Side-chain replacements in a nanobody against a bacterial ABM domain protein

The site on this bacterial ABM domain-containing protein poses a mixed chemical problem. It spans a helix, a loop and a strand, so a binder has to cover nonpolar surface while accommodating exposed backbone groups and charges of both signs.

Target sequence: MAVFAIFTYEVKPGRLNDFMAKLGEAASPKFNSEIMPQSVRLFRNTVPGPDTDSLILVIEYADMAAYGARTAFENQNSEWKQLFSSQPDSPEILRSVQLLTEFTP

Starting nanobody: EVQLVESGGGLVQPGRSLTLSCAASGFTIDNAWLGWYRQAPGKQRELVAAIFFEATTYADSVKGRFTISRDNAKNSIYLQMNSLRPEDTALYYCAAQNFRNFKLYWGQGTQVTVSS

Folding the sequences together gives this model.
């Protein structure tokens, strides 16, 4: 059963290109692991509310085991953790993380 | 089948310019991580420049001299190399990592030789 990790980011004013550069480094081959997500998609939240103008990163994994394997690689990779560490000059703020499965009644 | 085909290499004098091209087929480059690597004889392959959407990165040794670009309509990636130096002599490869399936593809390479 596919698993979807949903990252909701706020991008600071004028910092979109800096955040895209961070995403580009994250998407580079140097962070490839044995198990990779099936897909990554980037959305902009346009509906008024608490998440207006946020960027939504949707990551699909084949199953929970694939999610666990990829996240274990990320947690053990110091360069990856440094890339996403929260710093005063970071272009983004991580607002929330959700882990979802499709509801099929 | 995915293919990346480089062109534009050659022999040039120091201080001159070259433009390398990489034509992609079998996928669209729109959402891919795209990079140029080089490998000099006896050295390891090194990343020279990368582009993801509008965000670009460069190796320190080429910053200010090289410019990576892309043309989504032509499904092509470019490397403008200005103020070439003998140490830029290498086999240059384009690479693409598909954002959707994370497959990494390589071109065959194009030789750049900078000498008097």
């Amino acid at each position: 059963m596919a698993v979807f990790a949903i990252f909701t980011y706020e991008v600071k004013p004028g910092r979109l290109n800096d955040f895209m550069a961070k995403l580009g480094e994250a998407a580079s081959p140097k962070f490839n692991s044995e198990i990779m997500p099936q897909s990554v998609r980037l959305f902009r939240n346009t509906v008024p509310g608490p998440d207006t103008d946020s960027l939504i990163l949707v990551i699909e994994y084949a199953d929970m085991a694939a999610y666990g394997a990829r996240t274990a690689f990320e947690n053990q990779n110091s360069e990856w953790k440094q890339l996403f560490s929260s710093q005063p000059d970071s272009p983004e703020i991580l607002r929330s993380v959700q882990l979802l499965t499709e509801f099929t009644p | 089948e995915v293919q990346l085909v480089e062109s534009g290499g050659g022999l040039v004098q120091p201080g001159r310019s070259l433009t390398l091209s990489c034509a992609a087929s079998g996928f669209t480059i729109d959402n891919a991580w795209l990079g140029w690597y080089r490998q000099a004889p006896g050295k390891q392959r090194e990343l020279v420049a990368a582009i993801f959407f509008e965000a670009t990165t460069y190796a320190d040794s080429v910053k200010g001299r090289f410019t990576i670009s892309r043309d989504n309509a032509k499904n092509s990636i470019y490397l403008q190399m200005n103020s070439l130096r003998p140490e830029d002599t290498a086999l240059y490869y384009c690479a693409a990592q598909n954002f959707r399936n994370f497959k990494l593809y390589w071109g065959q390479g194009t030789q750049v030789t900078v000498s008097s």

Numbering runs sequentially along each chain and follows no antibody scheme. All structures and binding changes were computed, and none was checked by measurement. Each round made one replacement in the running best, initially the starting nanobody.

Round 1. Q97→F replaced a CDR3 glutamine that hydrogen-bonded to target N32 and the backbone of A27, and lay against P29. Predicted binding dropped sharply. The nanobody took a different pose, with F97 against target L23 and G24, probably because a phenyl ring cannot supply the hydrogen bonds that located the loop.

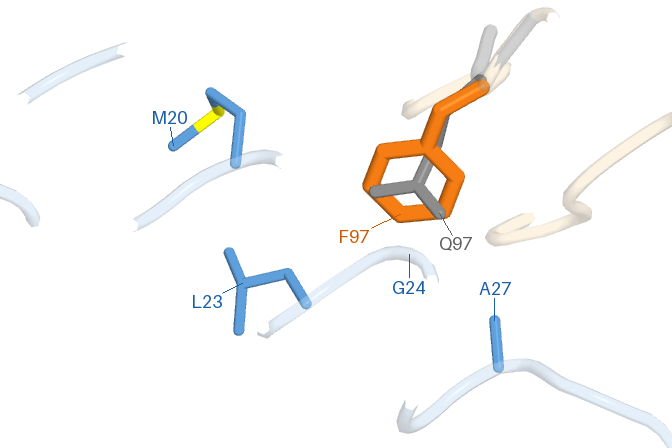
Q97→F near target M20, L23, G24 and A27, with the old binder laid onto the new pose (old side chain gray, new orange, target residues blue). Throughout, dashed lines are the polar contacts of just the one model drawn; the text counts only contacts that most of the models share.

Round 2. T57→K changed a CDR2 threonine that had no consistent target contact. The modelled complex showed improved binding, and this became the running best. K57 lay against target E25 and formed a salt bridge with it, which apparently outweighed the nearby positive charge of target K30.

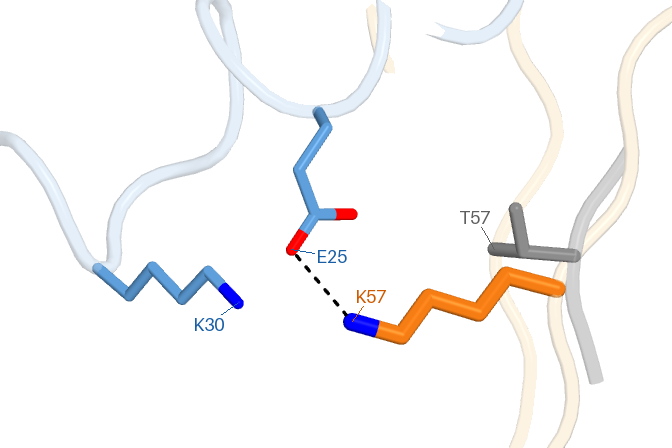
T57→K with target E25 and K30.

Round 3. L104→W enlarged a CDR3 leucine resting on target P29. Modelled with the target, the variant seemed a far weaker binder. No reliable pose emerged, so it is only a guess that the indole was too bulky.

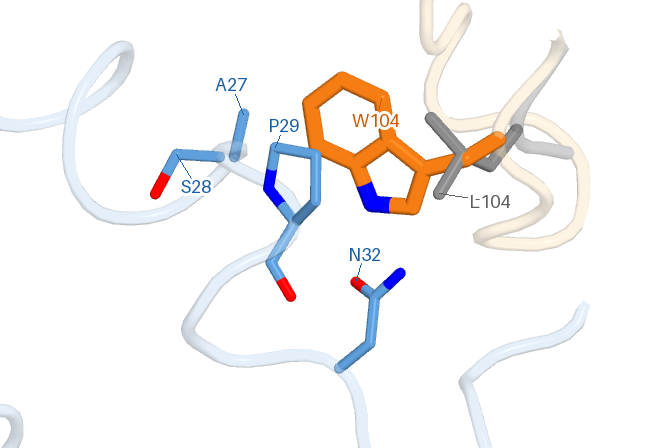
L104→W laid onto the earlier design's pose, with target A27, S28, P29 and N32.

Round 4. R100→Y replaced a CDR3 arginine that sat near target R41 and made a backbone-to-backbone hydrogen bond with V40. Predicted recognition of the target was better, and Y100 was carried forward. The backbone bond remained, so relief of charge repulsion is the likely reason, although binder W33 lost contact with target A27.

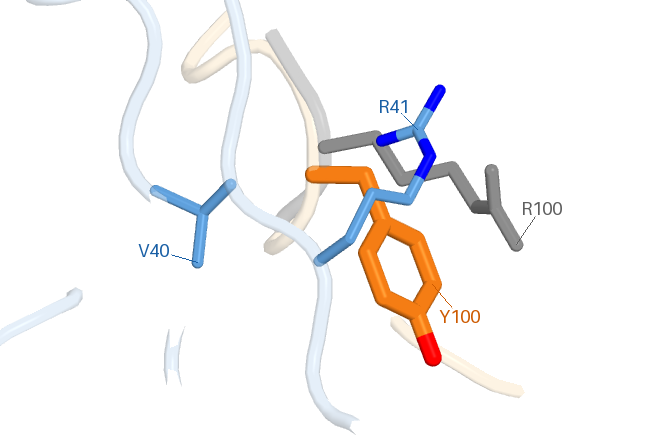
R100→Y with target V40 and R41.

Round 5. F52→L shrank a CDR2 side chain lying on M20 and G24 of the target helix. According to the prediction, the variant bound about as well as the running best, which was retained. L52 touched only G24, suggesting that a smaller nonpolar group could suffice here.

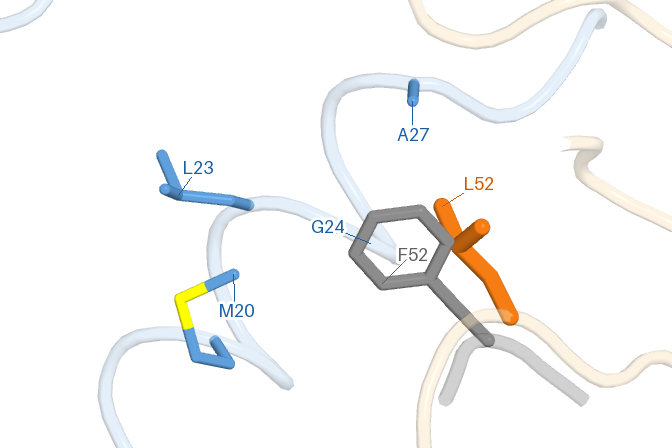
F52→L with target M20, L23, G24 and A27.

Round 6. E54→N removed the charge from a CDR2 residue that only grazed target N17. Predicted binding stayed about level, and E54 was kept. The asparagine was just as peripheral, which may explain the indifference.

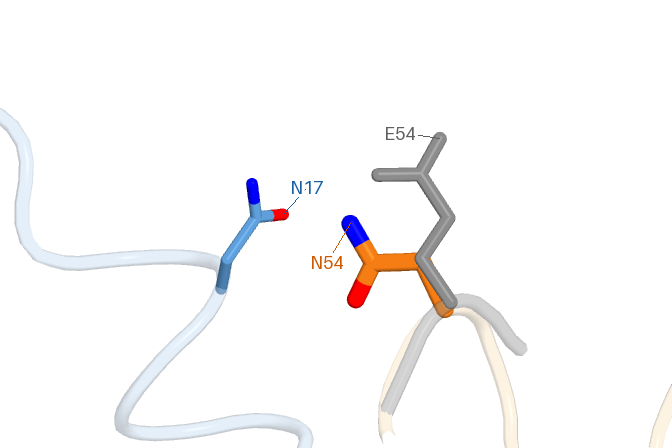
E54→N with target N17.

Round 7. F52→N put a short amide in place of the ring covering target M20 and G24. The computed complex showed severely impaired binding. The nanobody could not be placed with confidence, but a small polar group is plausibly a poor partner for this nonpolar helix face.

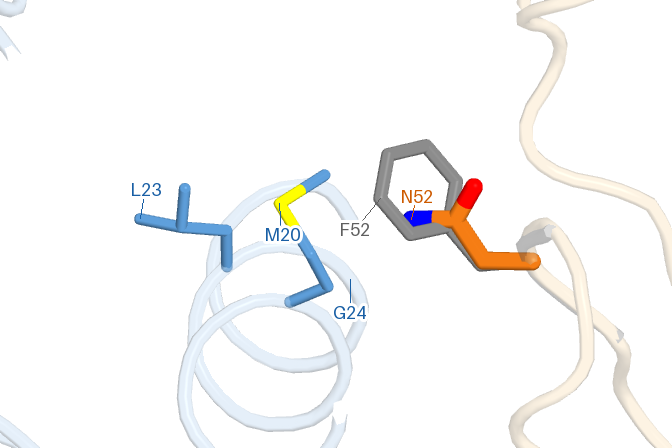
F52→N laid onto the earlier design's pose, with target M20, L23 and G24.

Round 8. F99→L replaced a CDR3 ring that contacted target A27 and V40. In the model this seemed a stronger binder, and it became the running best. L99 still touched A27 and took over the backbone bond to V40 from binder Y100. Binder N31 gained a hydrogen bond to the same target residue's backbone, and W33 and F52 reached target A27, while Q97 left target P29. The smaller side chain may have let the surrounding loops settle closer.

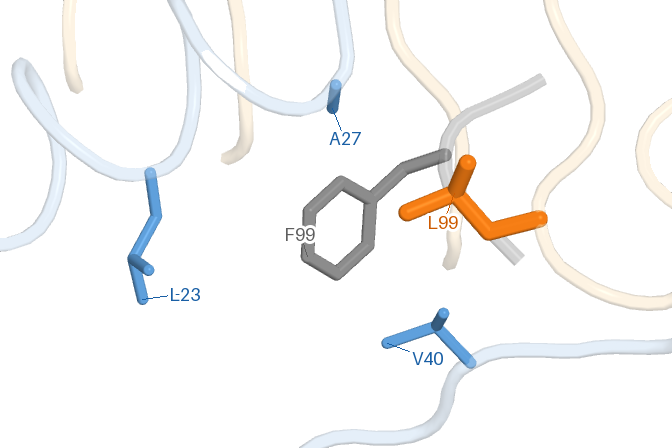
F99→L with target L23, A27 and V40.

Round 9. K57→R exchanged the lysine paired with target E25, near K30, for another cation. Predicted recognition was essentially unchanged, and K57 stayed. Arginine made the same contacts, so the charge probably mattered more than its shape.

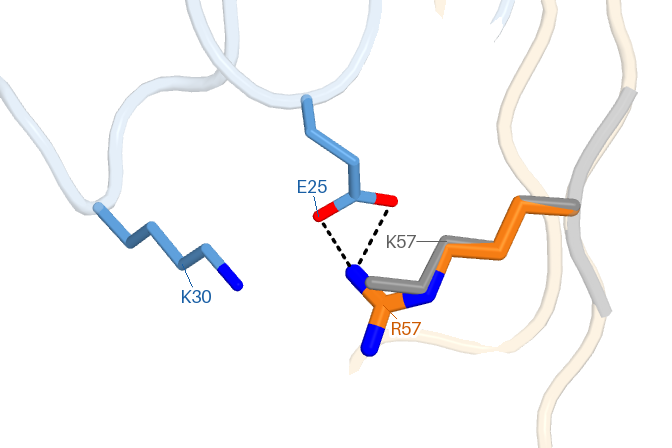
K57→R with target E25 and K30.

Round 10. N101→T altered a CDR3 residue that brushed target Q38. The variant was predicted to bind worse than the running best. T101 was equally marginal, but binder N31 lost its bond to target V40, and L99 lost target A27, suggesting an indirect effect on loop shape.

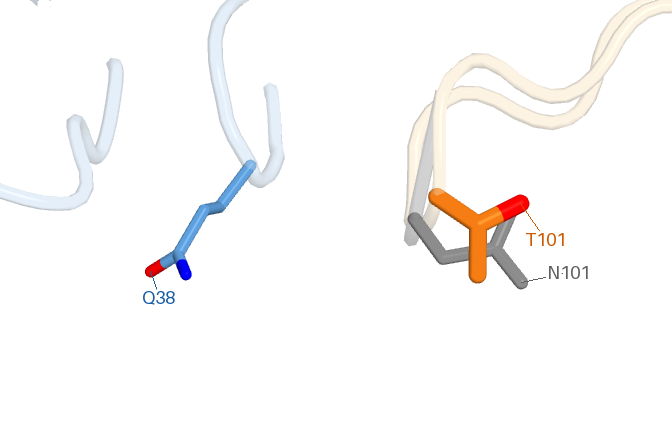
N101→T with target Q38.

Round 11. F102→W enlarged the CDR3 ring seated against target M36, P37, S39 and V40. Predicted binding dropped. W102 kept M36 and V40 and reached A27, but gave up P37 and S39. Binder Q97 regained target P29, while the N31 bond and the L99 contact with target A27 disappeared. The larger ring may have crowded its neighbours.

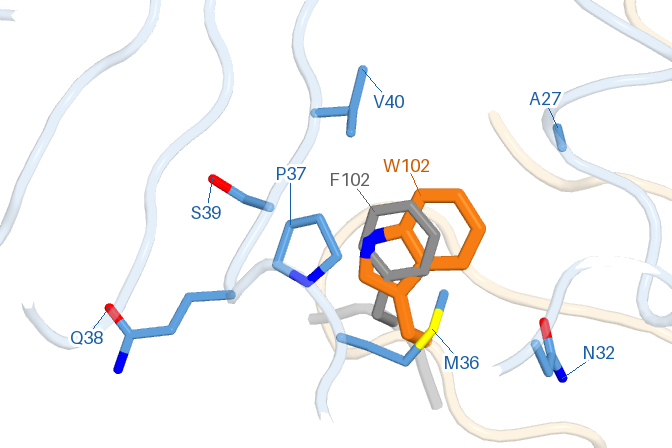
F102→W with target A27, N32 and M36 through V40.

Round 12. F52→Q replaced a ring that by then covered target M20, L23, G24 and A27. The modelled complex showed greatly impaired binding. Q52 kept only G24, binder N31 lost its bond, and binder F53 lost a contact with target L42. As with asparagine, burying an amide against nonpolar surface was probably costly.

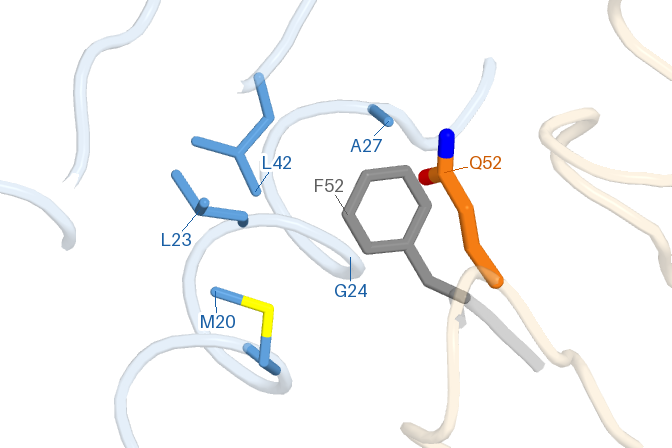
F52→Q with target M20, L23, G24, A27 and L42.

Round 13. N101→Y put a ring where asparagine skimmed target Q38. As modelled, the variant seemed a weaker binder. Y101 also hardly met Q38, and both the N31 bond and the F53 contact with target L42 were lost. Direct contacts explain neither result at this position; asparagine may support the loop's conformation.

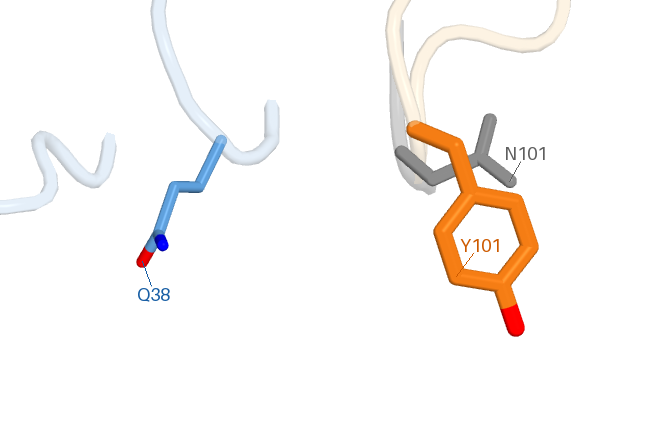
N101→Y with target Q38.

Round 14. F52→Y added a hydroxyl to the ring on target M20, L23, G24 and A27. Predicted recognition was about the same, and F52 stayed. Tyrosine kept all four contacts, presumably because the ring was preserved, though binder F53 lost target L42.

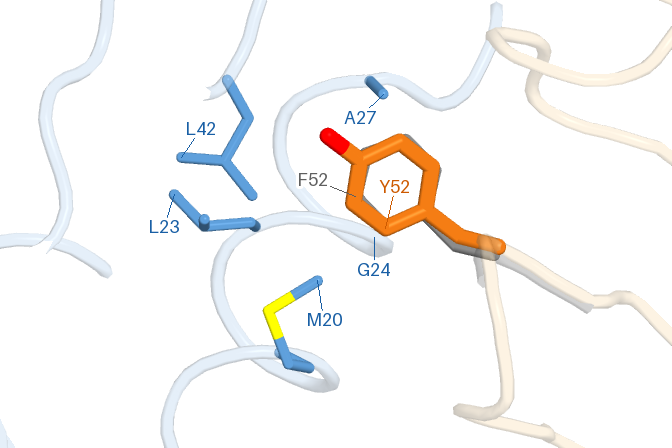
F52→Y with target M20, L23, G24, A27 and L42.

Round 15. W33→L shrank the CDR1 residue spanning target A27, S28 and P29. The prediction put its binding far below that of the running best. L33 touched G24, A27 and S28 but missed P29. Binder N31 and Q97 lost their bonds to the target backbone, and F52 lost target A27, so the broad indole probably helped position several neighbours.

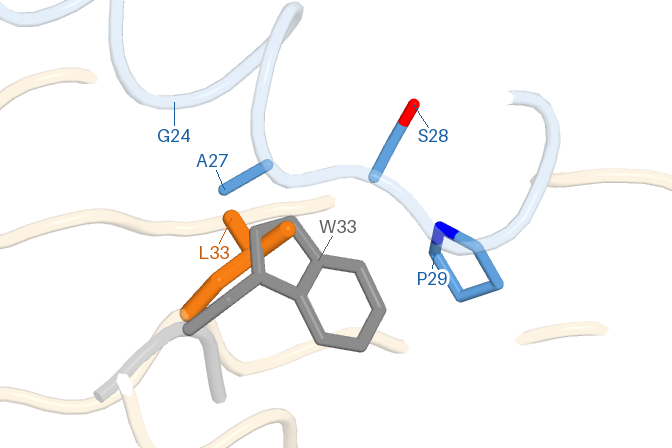
W33→L with target G24, A27, S28 and P29.

Round 16. F52→W widened the ring over target M20, L23, G24 and A27. Computed binding fell. W52 kept those contacts and added L42, but binder F53 lost L42 and L99 lost A27. The extra bulk seemingly won contact at its neighbours' expense.

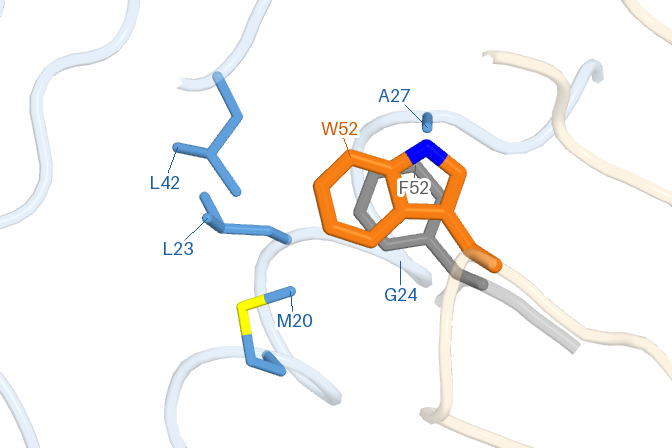
F52→W with target M20, L23, G24, A27 and L42.

The best design overall came from round 8. It carried T57→K, F99→L and R100→Y, had a confidently modelled interface, and was predicted to bind far better than the start.

Final nanobody: EVQLVESGGGLVQPGRSLTLSCAASGFTIDNAWLGWYRQAPGKQRELVAAIFFEATKYADSVKGRFTISRDNAKNSIYLQMNSLRPEDTALYYCAAQNLYNFKLYWGQGTQVTVSS

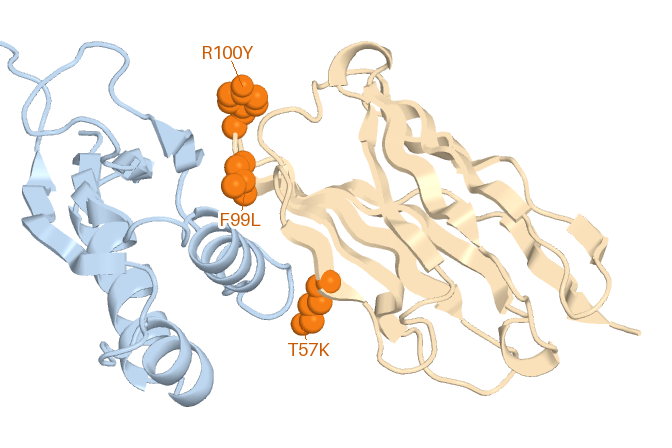
The final complex, with the target pale blue, the binder pale orange and side chains that differ from the start as orange spheres.

For this target, the predictions favor a fitted nonpolar surface supported by hydrogen bonds to the target backbone. On the binder, that means a broad W33 over target A27 to P29, Q97 bonding to A27 and N32, and F102 against the stretch from M36 to V40. Binder position 52 suits a medium-sized, largely nonpolar side chain: phenylalanine, tyrosine or, as tested before round 8, leucine. Leucine is preferred to phenylalanine at 99, where it and N31 bond to the backbone of target V40.

Around that core, the predictions favor lysine or arginine at binder position 57 beside target E25, a neutral tyrosine at 100 against target R41, and keeping N101 despite its scant contact. They disfavor amides at 52, arginine at 100, phenylalanine at 97, leucine at 33, and the added bulk of tryptophan at 52, 102 or 104.